Q: A tyrosine stands among the many charged side chains on one helical face of our target, a DUF47 family protein from Pyrobaculum. What suits an antibody Fv to that face?

The target: MDVVTTLRYRFVRYCVNKAYAEMDLQGVPAEVVNVFDDVVNQIRDLERYFTSLESAVRVVRVDLPEKLKILRERDQALAKVFVKKMVEHCLELDEVANSKISEYLKELLSSF

The starting Fv: VH: EVTLKESGPALVKPTQTLTLTCTFSGFSPSIRVEADGWIRQPPGKALEWLANIDRKGEKYYNPSLKNRLTISKDTSKNQVVLTMTNMDPVDTATYYCARLDVQGRPVWGQGTMVTVSS VL: DIQMTQSPSSLSASVGDRVTITCLASEDIFALLAWYQQKPGKAPKLLIYAADILASGVPSRFSGSGSGTDYTLTISSLQPEDFATYYCQQSDPSSWTFGGGTKVEIK

Here is the predicted structure of the unmutated complex.
């Protein structure tokens, strides 16, 4: 399975969903949780753009960071936790870890 | 926190169509959703998934019951509706609605018992 | 379509025993799996979601593990209140298929 096919089927189900499930949102104000829920759903919708290596690179380098910026502006500490978990789960996928997408994911994490 | 409540008839005659409604209430009932759906449990038997509708409106059905089930959602009323056609005494069960929230955590209603008999 | 095979269907154990229940999915479910406890006449109670995350208020003797197709619920030291039926469930927006259940009985 190549990296594009892997992201198409596993980015949402594995990277995003597992990361968000692991977030401890106890005691977080409801308005912050609503923003995170909304943005995480927008990130899930990016899966439709995993159709070529070129578009996958754009998702990871442009679309995904733009969505994550919204989280960071709302609550920087929570956003950092989510990004760290999401990137770590994605790098557990061999097809991602052994591709140049892994470099872009690591750059994304370091920017948070 | 969201609260789910099932409503519908407690008794249905064989061949009739069952209509069940799940009403969501509480804090932001329309926001914290990844999917809503229905599960049943006949007395003394295992839990059985029936149908889901996800946040985008895509519908998913248990293949063994697919031809008998229709799920729909009315976001303006915070309701999810299940219809099940051609009811039979073997369909006697407790019916639950449930939500998969955005964190992937299942949240259940209390359940409603539906008896199918003539 | 996803099939969930839960084993064993029943087991007998004593208070203090370590109990392990397994759930096998017919294809990769990406850790989108929940575990429930159910006592007679009661609605199911969520124990674990996302394969390994303990639900609020659930004792720490319960734990979940697994990935891919193979998942496990463990009770590290069985207590009198733990005698119940346990179910696994694929908890994906597209499918909520349940395992057949495991009845845990006193030995």
């Amino acid at each position: 399975m190549d990296v594009v096919t892997t992201l198409r089927y596993r980015f949402v189900r594995y990277c995003v969903n597992k990361a968000y499930a692991e977030m401890d949102l106890q005691g977080v104000p409801a308005e912050v949780v609503n923003v995170f829920d909304d943005v995480v759903n927008q990130i899930r919708d990016l899966e439709r753009y995993f159709t070529s290596l070129e578009s996958a690179v754009r998702v990871v380098r442009v679309d995904l960071p733009e969505k994550l910026k919204i989280l960071r502006e709302r609550d920087q500490a929570l956003a950092k936790v989510f990004v760290k978990k999401m990137v770590e789960h994605c790098l557990e996928l061999d097809e991602v870890a052994n591709s140049k997408i892994s470099e872009y994911l690591k750059e994304l994490l370091s920017s948070f | 926190e969201v609260t789910l409540k099932e409503s519908g008839p407690a008794l249905v005659k064989p061949t009739q169509t069952l209509t069940l409604t799940c009403t969501f209430s509480g804090f932001s009932p329309s926001i914290r959703v990844e999917a809503d759906g229905w599960i049943r449990q006949p007395p003394g038997k295992a839990l059985e998934w029936l149908a889901n509708i996800d946040r985008k409106g895509e519908k998913y059905y248990n293949p063994s019951l697919k031809n008998r089930l229709t799920i729909s959602k009315d976001t303006s009323k915070n309701q999810v509706v299940l219809t099940m056609t051609n009811m039979d005494p073997v369909d006697t069960a407790t019916y639950y609605c449930a939500r998969l929230d955005v964190q992937g955590r299942p949240v259940w209603g209390q359940g409603t018992m539906v008896t199918v008999s003539s | 379509d996803i099939q969930m095979t839960q084993s064993p269907s029943s087991l007998s154990a004593s208070v203090g025993d370590r109990v392990t229940i397994t759930c096998l999915a017919s294809e990769d479910i990406f850790a989108l799996l929940a575990w429930y406890q159910q006592k007679p006449g009661k609605a199911p109670k969520l124990l674990i979601y996302a394969a390994d995350i303990l639900a609020s208020g659930v004792p720490s003797r319960f734990s979940g593990s697994g990935s891919g197709t193979d998942y496990t619920l463990t009770i590290s030291s069985l207590q009198p209140e733990d005698f119940a039926t346990y179910y696994c469930q694929q908890s994906d927006p597209s499918s909520w298929t349940f395992g057949g259940g495991t009845k845990v009985e006193i030995k």

A: Every structure and outcome here is computed rather than measured, so binding is only ever a prediction. HC and LC mark the antibody's heavy and light chains, and unmarked residues are the target's. Numbering is sequential along each chain.

Q: What happens with HC K56R/Q103V?

A: The pair is computed to be strongly unfavorable. In the parent sequence, the best design so far, HC Lys56 in CDR-H2 forms a salt bridge with Asp45. HC Gln103 in CDR-H3 hydrogen-bonds to the backbone of Tyr20 and Met23 and rests against Tyr20 and Leu25. Valine's side chain cannot make those bonds, but the mutant has no reliable placement, and the substitutions cannot be judged separately.

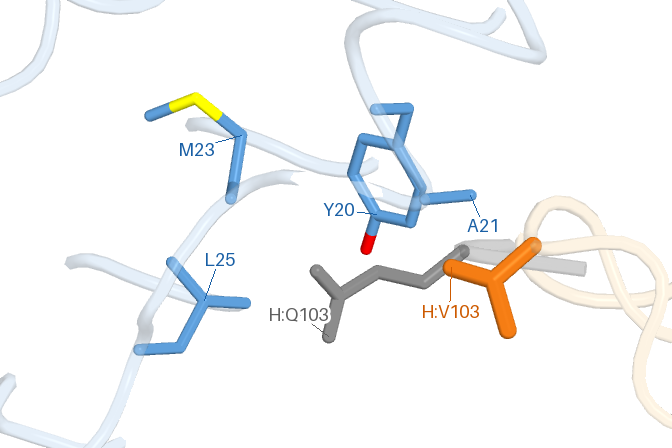
HC Q103V near Tyr20, Met23 and Leu25, with the old side chain gray, the new one orange and target residues blue. These views use one predicted model apiece and draw its polar contacts as dashes; the discussion ignores those that don't recur across predictions.

Q: And HC E34R/Q103E?

A: This is expected to reduce affinity greatly, and no dependable binding mode emerges. HC Glu34 in CDR-H1 pairs with Arg44, which an arginine might repel. Glutamate at HC 103 also lacks the amide that can donate hydrogen bonds to backbone carbonyls. Either could matter.

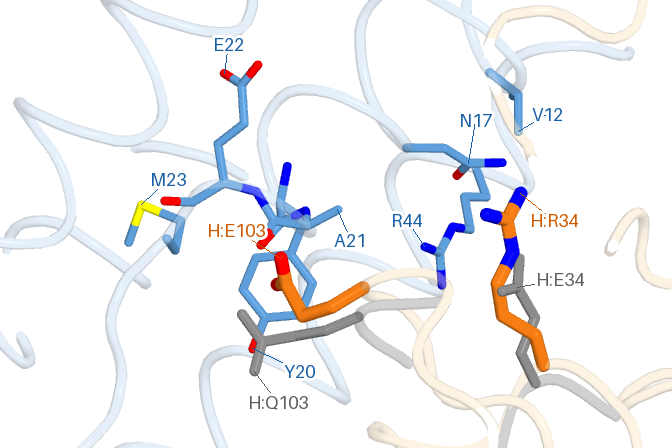
HC E34R/Q103E overlaid on the parent's pose, with Tyr20, Met23 and Arg44.

Q: What about HC I31Y?

A: It is computed to be favorable and joins the parent sequence. Isoleucine at this CDR-H1 position has no consistent contact, while tyrosine grazes Asn41, and HC Val102 gains packing against Val40. The benefit may be indirect.

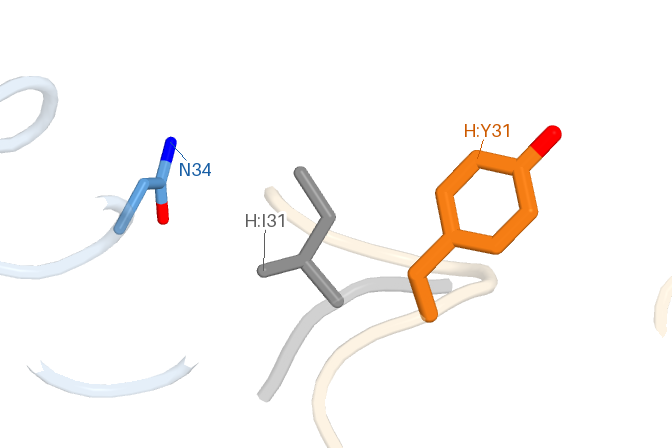
HC I31Y beside Asn34.

Q: How does HC Q103Y fare?

A: It is expected to reduce affinity sharply. The complex becomes too uncertain to assign contacts. A bulky ring probably cannot reproduce glutamine's fit against the backbone of Tyr20 and Met23.

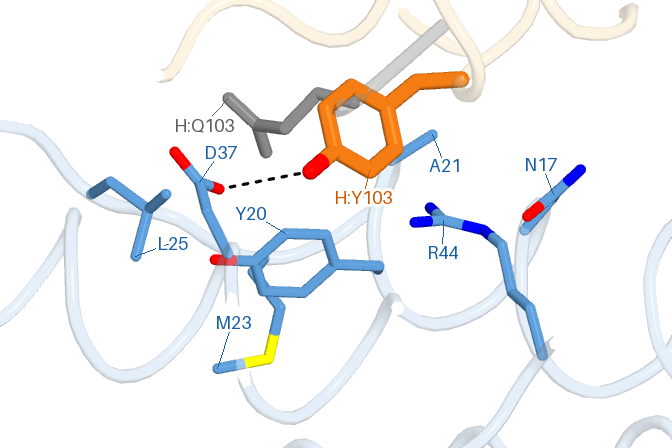
HC Q103Y with Tyr20, Met23 and Leu25.

Q: What does HC R55N do?

A: The substitution is computed to be highly unfavorable. HC Arg55 in CDR-H2 lies against Asn41, hydrogen-bonds to its side chain and backbone, and forms a salt bridge with Asp45. Asparagine only brushes Asn41, presumably lacking both reach and charge. Packing of HC Arg32 on Asn34 and HC Val102 on Val40 also disappears.

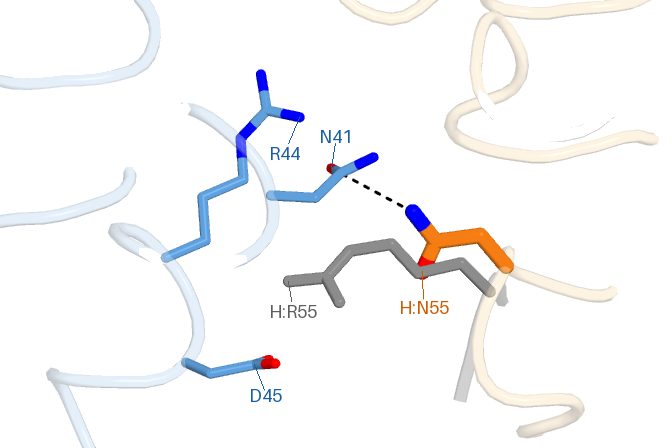
HC R55N with Asn41, Arg44 and Asp45.

Q: And HC R55Q with LC F30L?

A: Together they are expected to reduce affinity substantially. Glutamine gives up the charge facing Asp45, and leucine replaces a CDR-L1 ring lying against Arg10 and Arg13. The mutant cannot be placed with confidence, so each substitution's share is unclear.

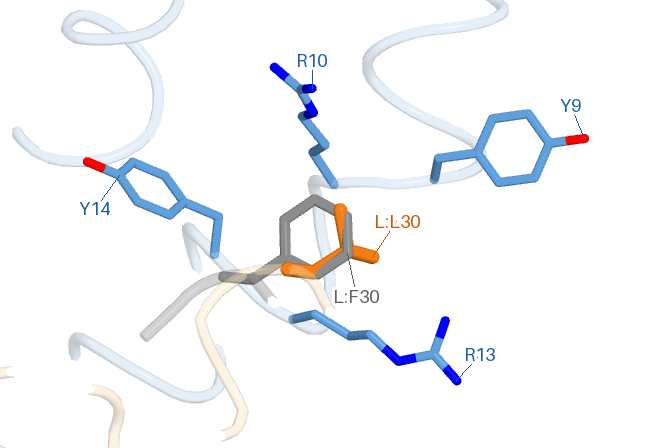
LC F30L with Arg10, Arg13 and Tyr14.

Q: What about LC L32F?

A: That is computed to be unfavorable. The CDR-L1 leucine skims Arg13 and Asn17, whereas phenylalanine packs against Asn17. HC Tyr31 gains contact with Asn34, but HC Arg32 loses its packing on Asn34 and Asp37, as does HC Val102 on Val40. The larger ring may disturb how the heavy chain sits.

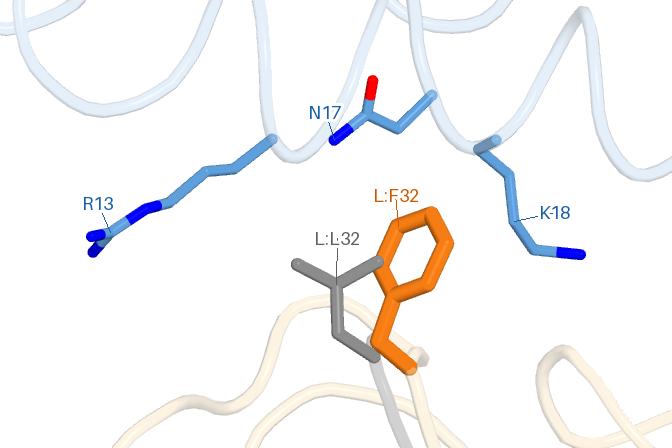
LC L32F with Arg13, Asn17 and Lys18.

Q: How about HC R55I/V102I?

A: This mutant is computed to be very unfavorable. HC Ile55 keeps none of arginine's contacts. In CDR-H3, HC Ile102 retains its backbone bond to Arg44 and packs against that residue instead of Val40. The Fv shifts, and HC Arg32 loses Asn34 and its salt bridge with Asp38. Removing HC Arg55 is a plausible cause, though not isolated here.

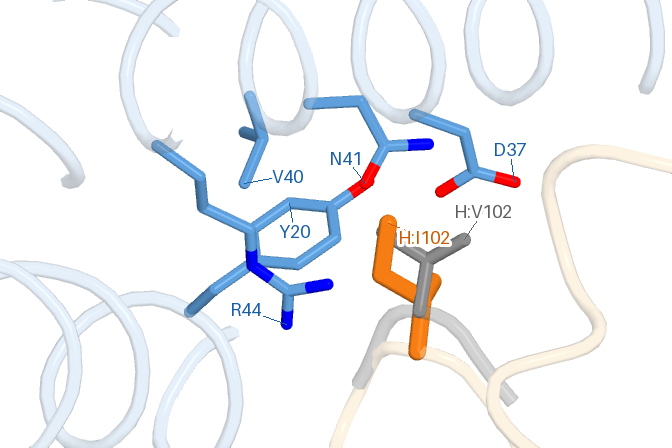
HC V102I with Tyr20, Asp37, Val40 and Arg44.

Q: And HC R55W?

A: Tryptophan is expected to reduce affinity greatly. It still lies against Asn41, but the hydrogen bonds and Asp45 salt bridge go, along with the pairing of HC Arg32 and Asp38. Bulk apparently cannot replace arginine's polar contacts.

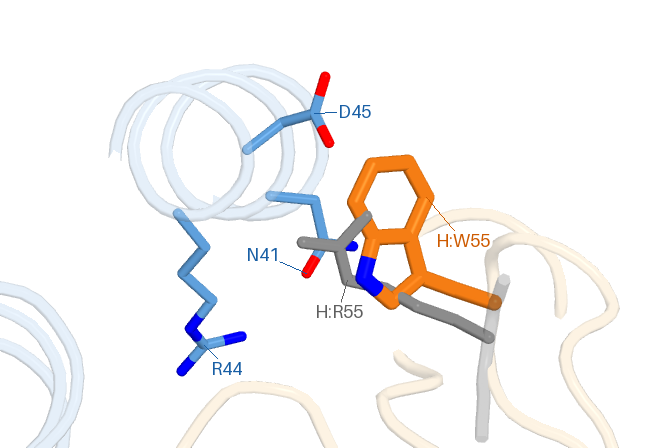
HC R55W with Asn41, Arg44 and Asp45.

Q: What comes of HC V102P?

A: It is expected to enhance affinity and is carried forward. Valine packs against Tyr20, Asp37 and Val40. Proline keeps only Asp37 of these, but preserves the backbone hydrogen bond to Arg44, while the backbone of HC Arg32 gains one to Asn41. Proline may stiffen the loop in a useful shape.

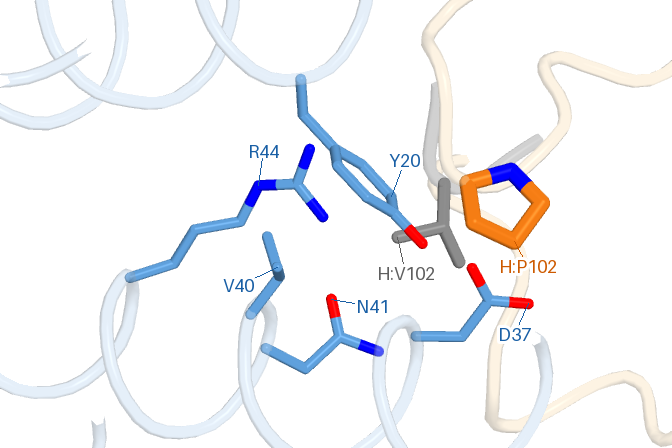
HC V102P with Tyr20, Asp37, Val40 and Arg44.

Q: What about HC K56Y?

A: The change is computed to be unfavorable. Lysine pairs with Asp45, albeit near the like-charged Arg48. Tyrosine hydrogen-bonds to Asp45, Glu47 and the Arg44 backbone, while HC Arg55 leaves the Asn41 side chain for Arg44 and Glu47. The new contacts seem not to repay the losses.

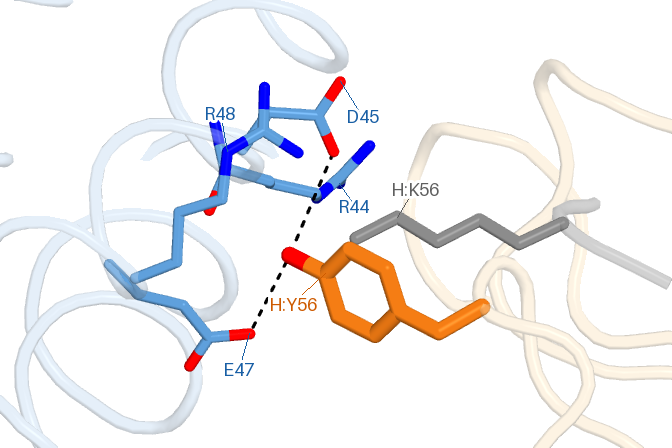
HC K56Y with Arg44, Asp45, Glu47 and Arg48.

Q: And HC K56Y combined with LC S91N?

A: The combination is expected to reduce affinity. HC Tyr56 again trades the salt bridge for hydrogen bonds to Asp45 and Glu47, and HC Arg55 again loses its hold on Asn41. Neither residue at LC 91, in CDR-L3, steadily engages the target.

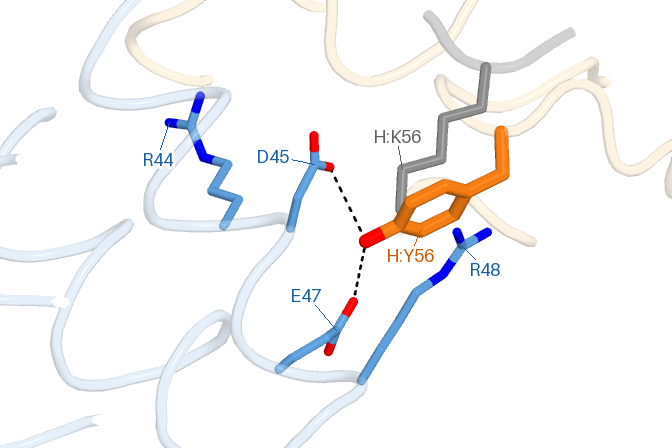
HC K56Y in the double mutant, with Asp45 and Glu47.

Q: How does HC Y31T compare?

A: It is computed to be about neutral, so tyrosine stays. The ring lightly touches Asp38 and Asn41, and threonine just reaches Asn41, suggesting that an aromatic is not required.

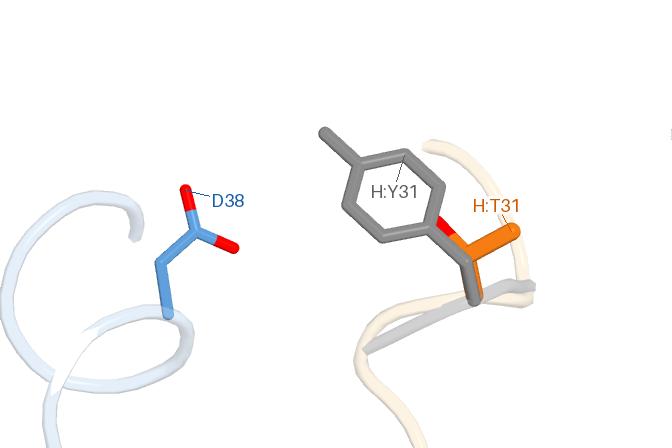
HC Y31T beside Asp38.

Q: What does HC A35G do?

A: Glycine here is computed to be unfavorable, although neither residue has a stable target contact. HC Arg55 moves from Asn41 to Arg44, and HC Lys56 gains a salt bridge with Glu47. Removing the methyl group may loosen support for the loops.

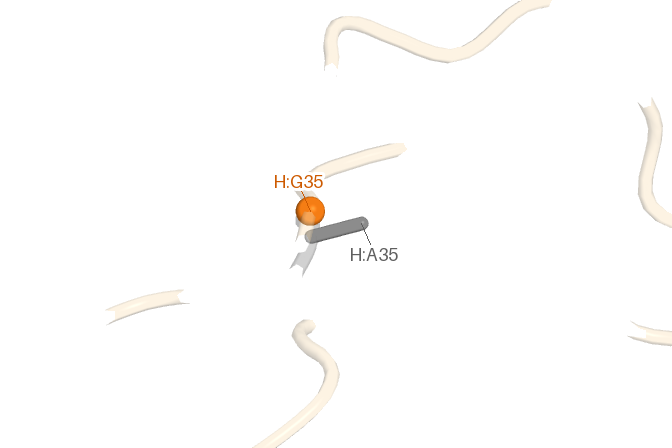
HC A35G, with no target residue close enough to draw.

Q: And LC S56A?

A: Affinity is expected to stay much the same, and serine is retained. This CDR-L2 position makes no lasting contact either way.

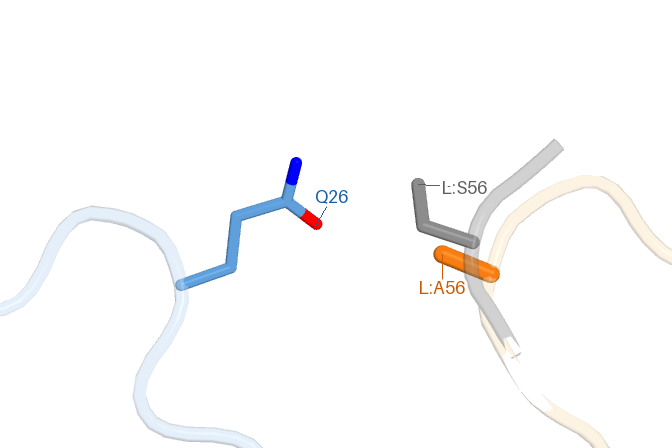
LC S56A with Gln26.

Q: What about LC F30Y?

A: It is computed to make little difference, leaving the parent sequence unchanged. Both rings lie against Arg10 and Arg13, and the hydroxyl appears to add nothing.

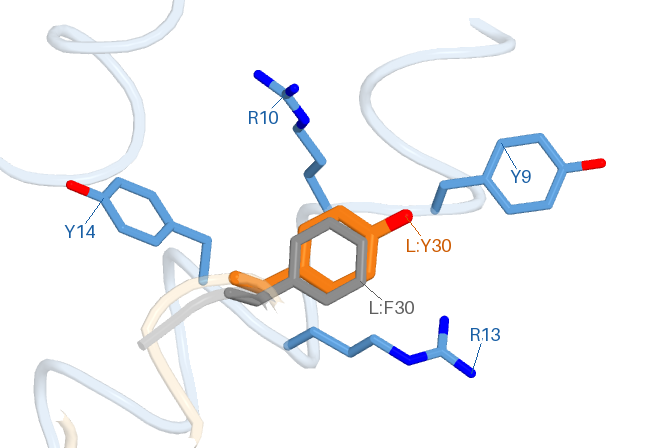
LC F30Y with Arg10, Arg13 and Tyr14.

Q: How does HC E34Q with LC L32Q fare?

A: The pair is expected to enhance affinity, and both substitutions are kept. HC Gln34 loses the salt bridge with Arg44 but still rests against it. LC Gln32 hydrogen-bonds to Asn17, which leucine only grazes. That bond could explain the gain, but neither substitution appears alone.

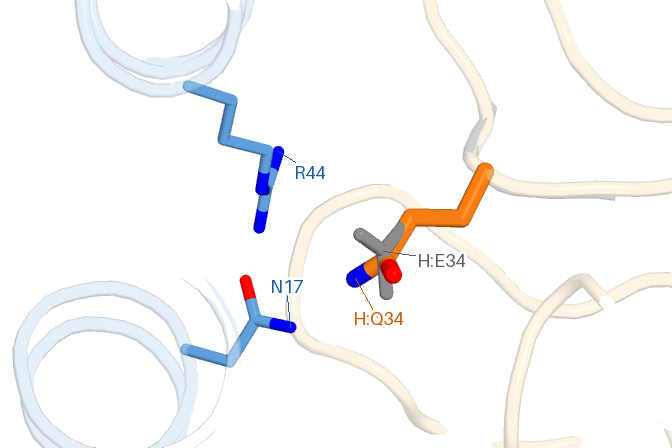
HC E34Q, shown with Asn17 and Arg44.

Q: And HC R55L with LC I53T?

A: This is computed to be severely unfavorable, with no trustworthy arrangement of the complex. Leucine cannot supply arginine's bonds to Asn41 and Asp45, and threonine shrinks a CDR-L2 side chain that sits against Ala21 and Glu22. The result fits the other HC 55 mutants, while threonine's part is unknown.

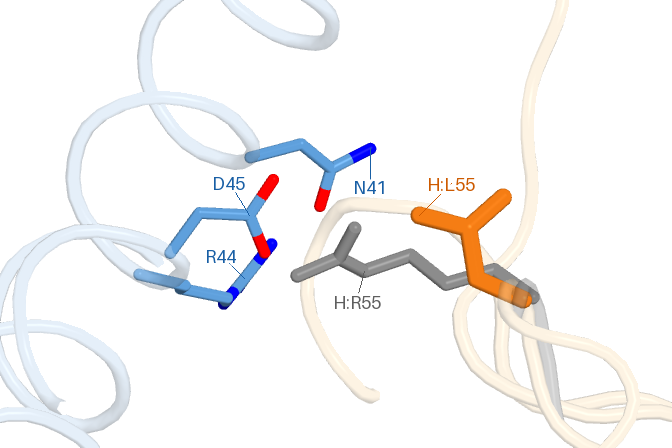
HC R55L overlaid on the parent's pose, with Asn41, Arg44 and Asp45.

Q: Which design is best overall?

A: The one carrying HC I31Y/E34Q/V102P and LC L32Q. Together these are expected to enhance affinity greatly over the start, and the interface is predicted with confidence.

Its sequence: VH: EVTLKESGPALVKPTQTLTLTCTFSGFSPSYRVQADGWIRQPPGKALEWLANIDRKGEKYYNPSLKNRLTISKDTSKNQVVLTMTNMDPVDTATYYCARLDPQGRPVWGQGTMVTVSS VL: DIQMTQSPSSLSASVGDRVTITCLASEDIFAQLAWYQQKPGKAPKLLIYAADILASGVPSRFSGSGSGTDYTLTISSLQPEDFATYYCQQSDPSSWTFGGGTKVEIK

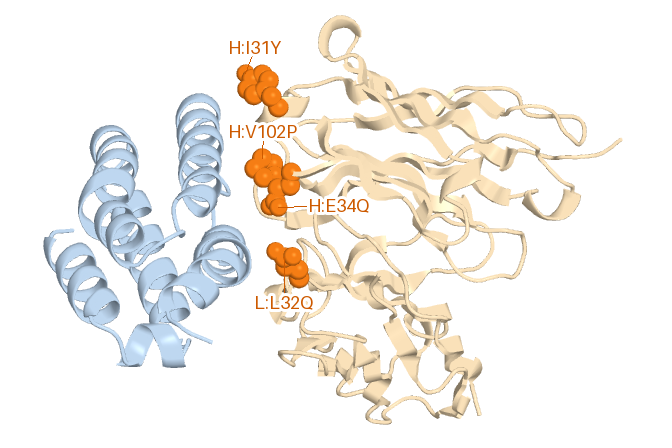
The whole final complex, with the target pale blue, the binder pale orange and side chains that differ from the start as orange spheres.

Q: So what does this target want from a binder?

A: The predictions favor arginine at HC 55, spanning Asn41 and Asp45, with lysine at HC 56 also pairing with Asp45. They favor glutamine at HC 103, whose amide meets the backbone of Tyr20 and Met23, and proline beside it at HC 102, against Asp37. Glutamines at HC 34 and LC 32, facing Arg44 and Asn17, are favored as a pair. Tyrosine or threonine serves at HC 31, and phenylalanine or tyrosine at LC 30, against Arg10 and Arg13.

The modelled interface also has salt bridges from HC Arg32 to Asp38, LC Asp52 to Lys18 and LC Asp92 to Arg13, though no mutant tests them directly.

The predictions argue most strongly against replacing HC Arg55 or HC Gln103, and also against tyrosine at HC 56, phenylalanine at LC 32 and glycine at HC 35. Extra contacts appear to be a poor trade when they draw HC Arg55 away from Asn41.